The target was the protein component of ribonuclease P from Rickettsia rickettsii, part of the enzyme that trims the 5′ ends of precursor tRNAs.

Target sequence: MSITSLKNQKEFELINKLGKKLHERYFILVIATKLPKIFLESKYNTFLGIKVSRKLNKKAVVRNKIKRRIRHLIRIIVSDSSFKDIKFAMIIIPRKGFEEINFSHLNYELSKLILRNI

The starting binder, a nanobody of 123 residues: AVQLQASGGGFVQPGGSLRLSCAASGFTSDRGSMGWFRQAPGKEREFVSAILLLTGKTYYADSVKGRFTISRDNSKNTVYLQMNSLRAEDTATYYCAADIGDEDVDSSSLDYWGQGTQVTVSS

Backbone model:
């Protein structure tokens, strides 16, 4: 199982345009399963973008902590055998209250939503 | 229509056990999920446990890990919550919830909720 980040703003814009937008209480998920050739040619199966707005929190240290939490969680989720050989890209945009949601609850909500949309 | 019937609540002493059941009718999708939430008076509803129906993968809040076990009976569309080593802080109304994985791809969560069952843990 292999996961990598979206590399640049052009990749973010491409996934944001192609992806299905799912609005949840604590986050927005953009998920794309029909990927352009640049992703299909990669050895990685999962392409993760994270956007944490300065409006959510002005301190860069806090925004980076949120990003690290999201990366860790998605790595756990996609290492499950349910995601074997499935290529997809996603962008996660945390909303107000994201830091307060219980980790196990967040794991459940994200896992459920990703599996339903791939 | 989807209906959820929760049962098994009651009064129990600390350290005791209860088993909650949630029976679903009109619910035939294996792409959904079922789970338990609880709400104590004056508090926000909180996640307890859930199971994904397609994979059987289970999830637990940290406060209940090692004490509670969620399971299901595939042939009956019933989920169970075995609650062991109960504590006063587990006192709450427990709600069964289901997400049937509906085809409306632009909707936020399409949850169905049962009536709650009261669990009271007191000496």
């Amino acid at each position: 199982m292999s996961i990598t980040s979206l590399k640049n703003q052009k990749e973010f814009e491409l996934i944001n345009k192609l992806g299905k937008k799912l609005h949840e209480r604590y986050f927005i998920l953009v998920i794309a399963t029909k990927l352009p050739k640049i992703f299909l040619e990669s050895k990685y199966n999962t392409f993760l973008g994270i956007k944490v707005s300065r409006k959510l929190n002005k301190k860069a240290v806090v925004r980076n902590k949120i990003k690290r939490r999201i990366r860790h969680l998605i790595r756990i989720i996609v290492s499950d055998s349910s995601f074997k050989d499935i290529k997809f890209a996603m962008i996660i945009i945390p909303r107000k209250g994201f830091e307060e949601i219980n980790f196990s609850h967040l794991n459940y909500e994200l896992s459920k939503l990703i599996l339903r949309n791939i | 229509a989807v209906q959820l019937q929760a049962s098994g609540g009651g009064f129990v002493q600390p350290g005791g056990s209860l088993r909650l059941s949630c029976a679903a009718s009109g619910f035939t999708s294996d792409r959904g999920s079922m789970g338990w939430f609880r709400q104590a008076p004056g508090k926000e509803r909180e996640f307890v446990s859930a199971i994904l129906l397609l994979t059987g993968k289970t999830y637990y809040a940290d406060s209940v890990k090692g004490r509670f076990t969620i399971s299901r009976d595939n042939s009956k569309n019933t989920v169970y919550l075995q609650m062991n080593s109960l504590r006063a802080e587990d006192t709450a109304t427990y709600y069964c919830a289901a997400d049937i994985g509906d085809e409306d791809v632009d909707s936020s969560s399409l949850d169905y909720w049962g009536q709650g069952t009261q669990v009271t843990v007191s000496s």

The site centred on a helical stretch of the target from Ser104 to Asn117, with strand residues Lys20 and Leu22 and loop residues Glu24 and Asp80 nearby. Initially, the binder's Ser33, Phe47, Ala50, Leu52 and Tyr59 surrounded target Tyr108. Binder Asp99 formed salt bridges with target Lys112 and Arg116, and binder Lys57 with target Asp80.

Numbering is sequential along each chain and follows no antibody scheme, and all mutations were in the binder. Structures and binding changes alike came from computed predictions for each variant, and nothing was measured.

The first step was S107G in CDR3, and the prediction was that, should it be adopted, the target would be held more tightly. The serine had made no lasting contact, whereas the glycine grazed target Leu22, His23 and Glu24. Glycine may have let the loop settle closer, though such light contacts explain little. This variant became the current lead.

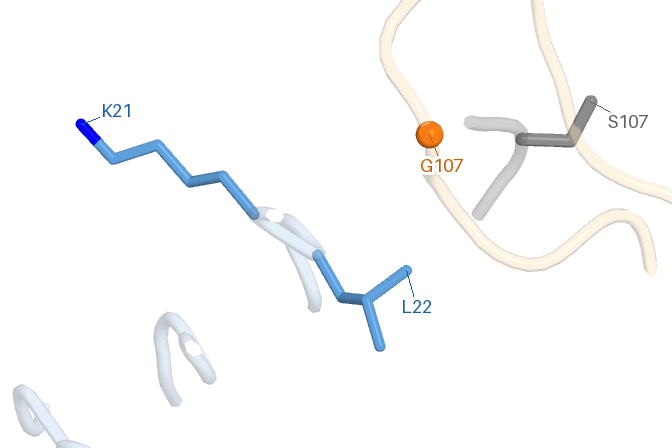
S107G is shown beside target Lys21 and Leu22, with the old residue in gray, the new one in orange and target residues in blue. Only one of the repeated predictions is pictured each time, with dashes for its possible hydrogen bonds; the text goes by what most predictions agree on, which may be fewer bonds.

Owing to G56S in CDR2 together with D106S and G107S in CDR3, the modelled complex weakened. Binder position 56 stayed clear of the target, while positions 106 and 107 kept only a faint touch on target His23. Binder Phe37 lost its packing against target His105, and hydrogen bonding to target Glu24 passed from binder Ser109 to Ser108. This suggested a shifted pose, for which no single mutation could be blamed. The current lead was kept.

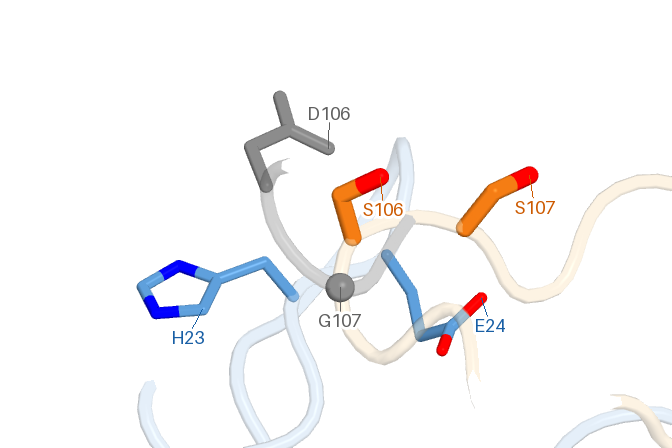
G107S and D106S are shown near target His23 and Glu24, with the old binder laid onto the new pose.

D106T and D111Y, both within CDR3, were predicted to favor binding. Binder Asp111 had formed a salt bridge with target Lys112, and the tyrosine instead hydrogen-bonded to target Glu109 and Lys112. Its hydroxyl can both donate and accept, which plausibly suited this pair of opposite charges. Binder position 106 merely traded light contact with target Lys21 and His23 for Leu22, while binder Asp99 and Ser108 gained backbone hydrogen bonds to target Arg116. The two mutations could not be credited separately, and both entered the current lead.

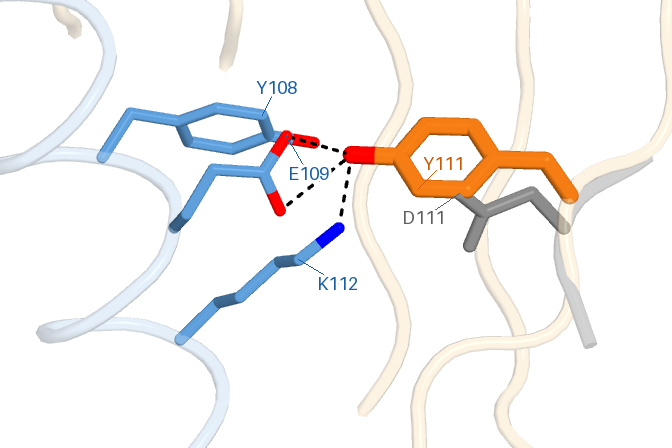
D111Y is shown with target Tyr108, Glu109 and Lys112.

Against the target, E103K in CDR3 made for an essentially unchanged binder in the prediction. Neither glutamate nor lysine held a contact, so the reversed charge had no evident partner. Elsewhere, binder Tyr111 came to rest on target Glu109, and binder Asp99 lost its backbone bond to target Arg116. The current lead stood.

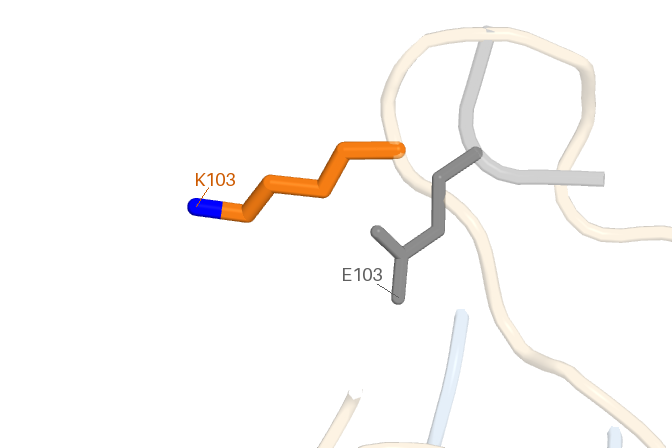
E103K is shown with no target residue close enough to be drawn.

Had D30S in CDR1 and S108G in CDR3 been adopted, the target would have been held about equally tightly, according to the prediction. Binder position 30 was out of contact before and after. Binder position 108 bonded to target Arg116 through its backbone, which glycine could do as well as serine. The current lead did not change.

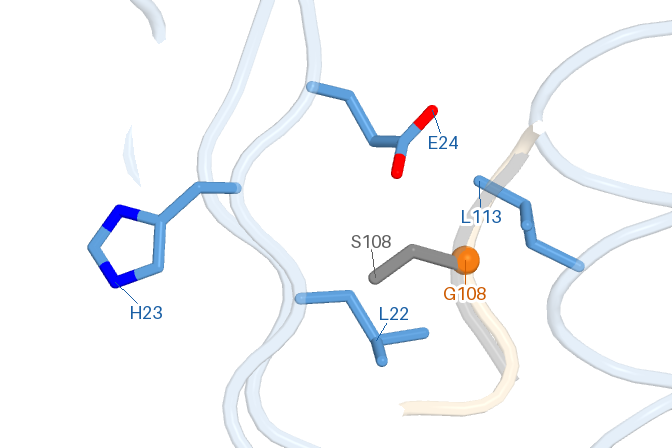
S108G is shown with target Leu22, His23, Glu24 and Leu113.

With S108G alone, the modelled complex stayed about as strong as before. The backbone bond to target Arg116 again survived, and binder Tyr111 picked up packing against target Glu109. The serine side chain therefore appeared dispensable, but removing it did not displace the current lead.

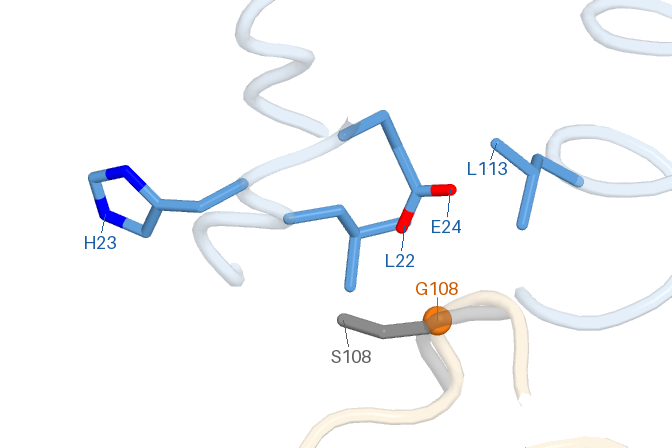
S108G is shown amid target Leu22, His23, Glu24 and Leu113.

L110I within CDR3 had a neutral influence on predicted binding. Neither isomer made a persistent contact with the target, so moving the branch point of the side chain presumably had little to act on. The current lead kept its leucine.

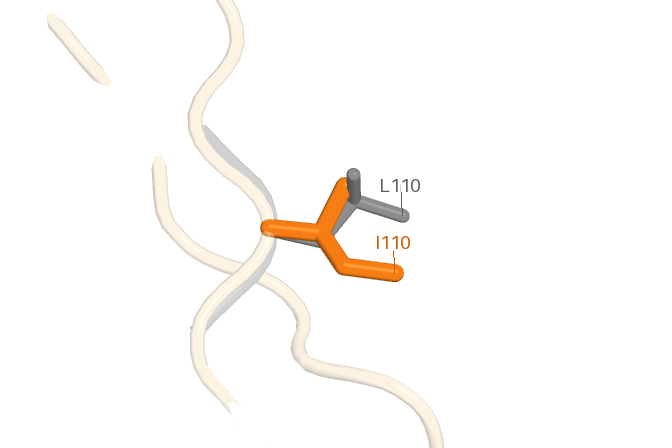
L110I is shown without target residues, none being near enough to draw.

S33A in CDR1, paired with G107S, made for a binder with much the same computed affinity. Binder Ala33 gave up the serine's hydrogen bond to target Tyr108 but packed against both that ring and target Lys112, and binder Tyr111 now hydrogen-bonded to target Tyr108. In the current lead, binder Gly107 had a backbone bond to target Asn117, which serine replaced with glancing contacts on target Lys20, Leu22, Leu113, Arg116 and Asn117. Binder Asp99 also lost its backbone bond to target Arg116. Gains and losses may have cancelled, and the pair was set aside.

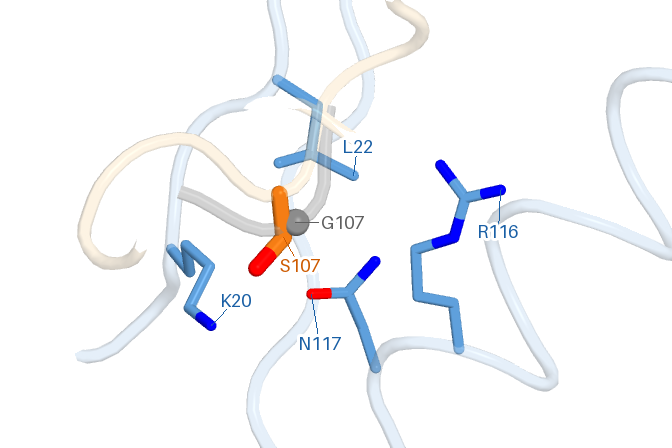
G107S is shown with target Lys20, Leu22, Arg116 and Asn117.

Should G101R and Y111F in CDR3 be adopted, the target was expected to be held far more weakly. Lacking the hydroxyl, binder Phe111 lost the hydrogen bonds to target Glu109 and Lys112 and only brushed the lysine. Binder Arg101 lay against target Arg116, which the glycine had scarcely reached, and binder Ser108 lost its backbone bond to that residue. Both the missing hydroxyl and the crowding of two arginines were plausible causes, but this step did not separate them. Neither mutation was kept.

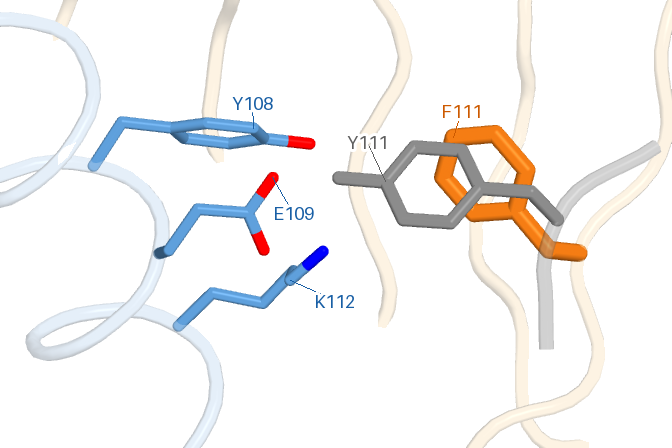
Y111F is shown with target Tyr108, Glu109 and Lys112.

Owing to S108I and S109Y in CDR3, the predicted complex weakened greatly. Binder Ser109 had held target Glu24 through both backbone and side chain, while binder Ser108 had bonded to target Arg116. In place of these bonds, the isoleucine leaned on target His23 and the tyrosine on target Leu22 and Leu113. The bond from binder Gly107 to target Asn117 also disappeared. The added bulk probably moved the loop away from its polar partners, and the current lead was retained.

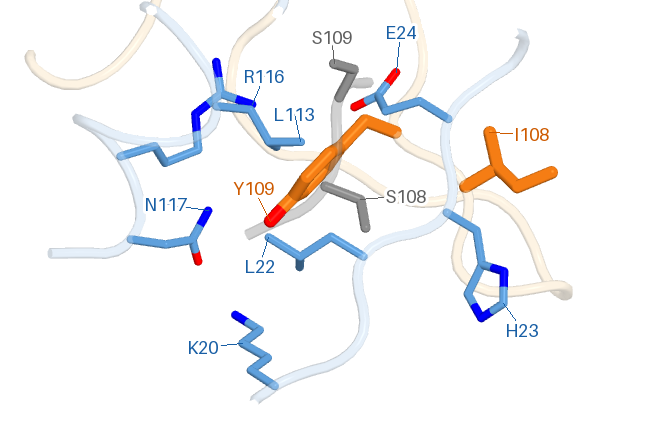
S109Y and S108I are shown with target Lys20, Leu22, His23, Glu24, Leu113, Arg116 and Asn117.

T106S within CDR3 was neutral for computed binding. Threonine had skimmed target Leu22, and serine skimmed target Lys20 and Leu22, so the methyl group seemed to contribute little at this edge of the site. Threonine stayed in the current lead.

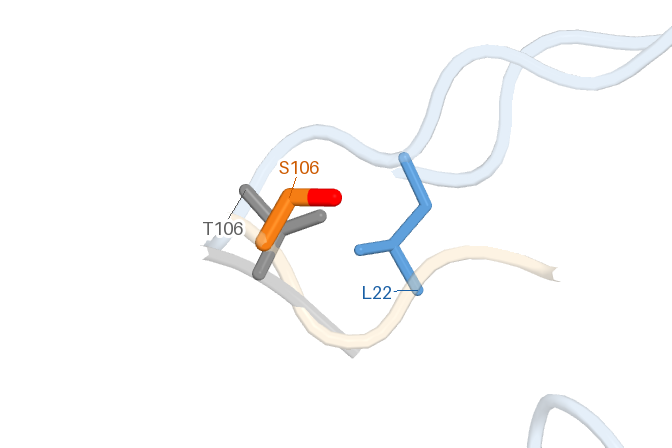
T106S is shown beside target Leu22.

Against the target, S109R made for a far worse predicted binder. The arginine replaced the serine's hydrogen bonds to target Glu24 with packing there and salt bridges to target Glu24 and Glu109. However, it also brought its positive charge close to target Lys112 and Arg116, and the backbone bonds from binder Gly107 and Ser108 to target Asn117 and Arg116 were lost. As in the variant with tyrosine here, a large side chain appeared to unseat the loop, with repulsion a possible further cost. The mutation was dropped.

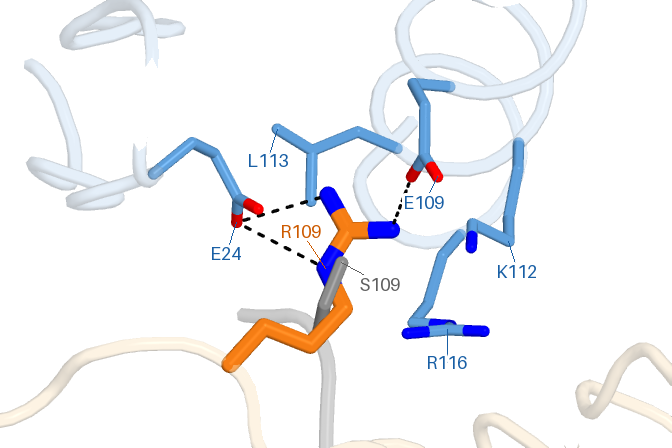
S109R is shown with target Glu24, Glu109, Lys112, Leu113 and Arg116.

Had L52D in CDR2 and G101D in CDR3 been adopted, the modelled hold on the target would have been far weaker. Binder Leu52 had packed against target Tyr108 and Lys112, and aspartate kept neither contact. Binder Asp101 did lie against target Arg116, but binder Phe47 lost its packing with target Ser104, and binder Tyr59 its hydrogen bond to target Ser111. Putting a charge into the hydrophobic cluster was a likely cost, although replacing binder Gly101 may also have mattered. The current lead stood.

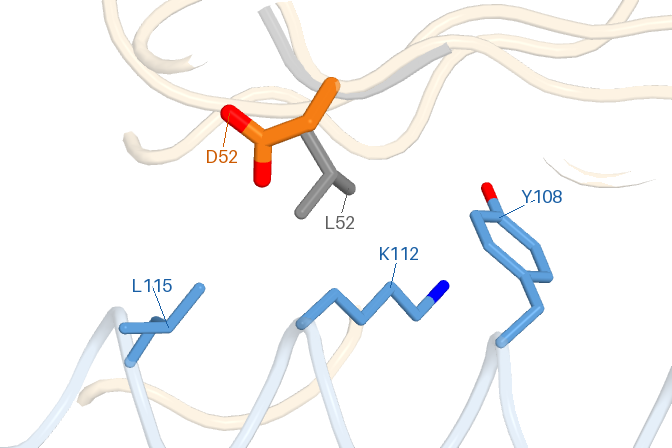
L52D is shown with target Tyr108, Lys112 and Leu115.

Owing to S33A, E103K and S108G together, the modelled complex strengthened. Binder Ala33 again packed against target Tyr108 and Lys112, with binder Tyr111 supplying a hydrogen bond to the former. Unlike the glutamate it replaced, binder Lys103 engaged the target, making a backbone bond to its Lys20 and lying along its Arg116. Binder Gly108 kept its backbone bond to that arginine, and binder Gly101 gained one as Asp99 lost its own. Each mutation had earlier appeared in a neutral variant, so the benefit seemed to depend on combining them, perhaps through a resettling of CDR3. All three entered the current lead.

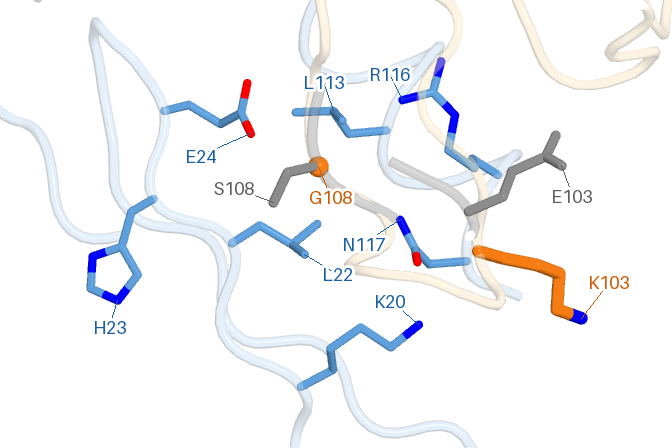
S108G and E103K are shown with target Lys20, Leu22, His23, Glu24, Leu113, Arg116 and Asn117.

T106S within this altered CDR3 had a neutral influence on predicted binding. Threonine and serine both made only slight contact with target Lys20, Leu22 and Asn117, again suggesting that either would serve. The current lead was left as it was.

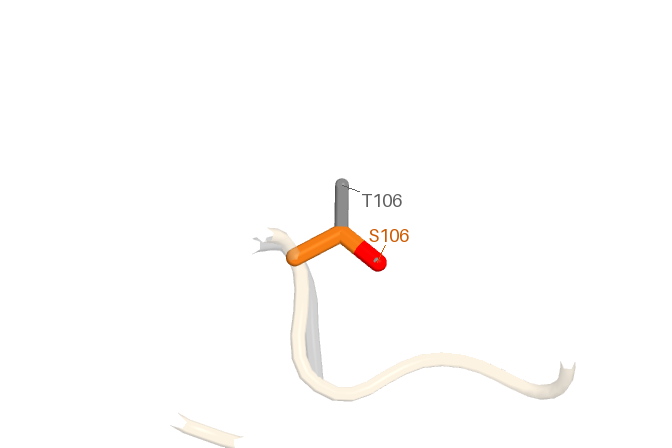
T106S is shown with no target residue near enough to be drawn.

The best design overall carried S33A, E103K, D106T, S107G, S108G and D111Y. It was predicted to bind far better than the starting nanobody, and its interface was modelled with confidence.

Its sequence: AVQLQASGGGFVQPGGSLRLSCAASGFTSDRGAMGWFRQAPGKEREFVSAILLLTGKTYYADSVKGRFTISRDNSKNTVYLQMNSLRAEDTATYYCAADIGDKDVTGGSLYYWGQGTQVTVSS

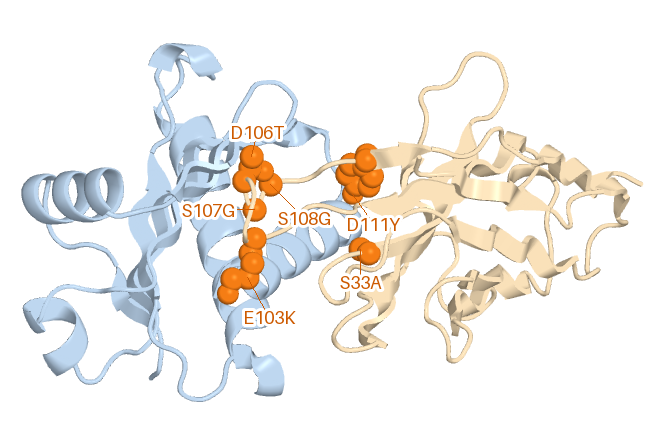
The whole final complex is shown with the target in pale blue, the binder in pale orange and the side chains that differ from the start as orange spheres.

The predictions favored a binder that enclosed target Tyr108 in nonpolar and aromatic side chains, here Ala33, Phe47, Ala50, Leu52 and Tyr59. Beside this cluster, the binder's framework covered target His105 with Phe37 and Phe47, and hydrogen-bonded to target Ser104 through Tyr60 and Asp62. The best design retained an acid at binder position 99 for target Lys112 and Arg116, and a base at binder position 57 for target Asp80. Tyrosine at binder position 111 offered hydrogen bonds to target Tyr108, Glu109 and Lys112.

Much of the remaining interface relied on the binder's backbone: Arg31, Gly101 and Gly108 bonded to target Arg116, Lys103 to target Lys20, and Gly107 to target Asn117. The predictions accordingly favored small residues at binder positions 101, 107 and 108, and serine at 109 for target Glu24, while binder positions 30, 106 and 110 tolerated the substitutions tried in neutral steps. They disfavored arginine at binder position 109, despite its new salt bridges. On the evidence of paired mutations only, they also argued against bulky residues at binder positions 108 and 109, charged residues at 52 and 101, and loss of the hydroxyl at 111.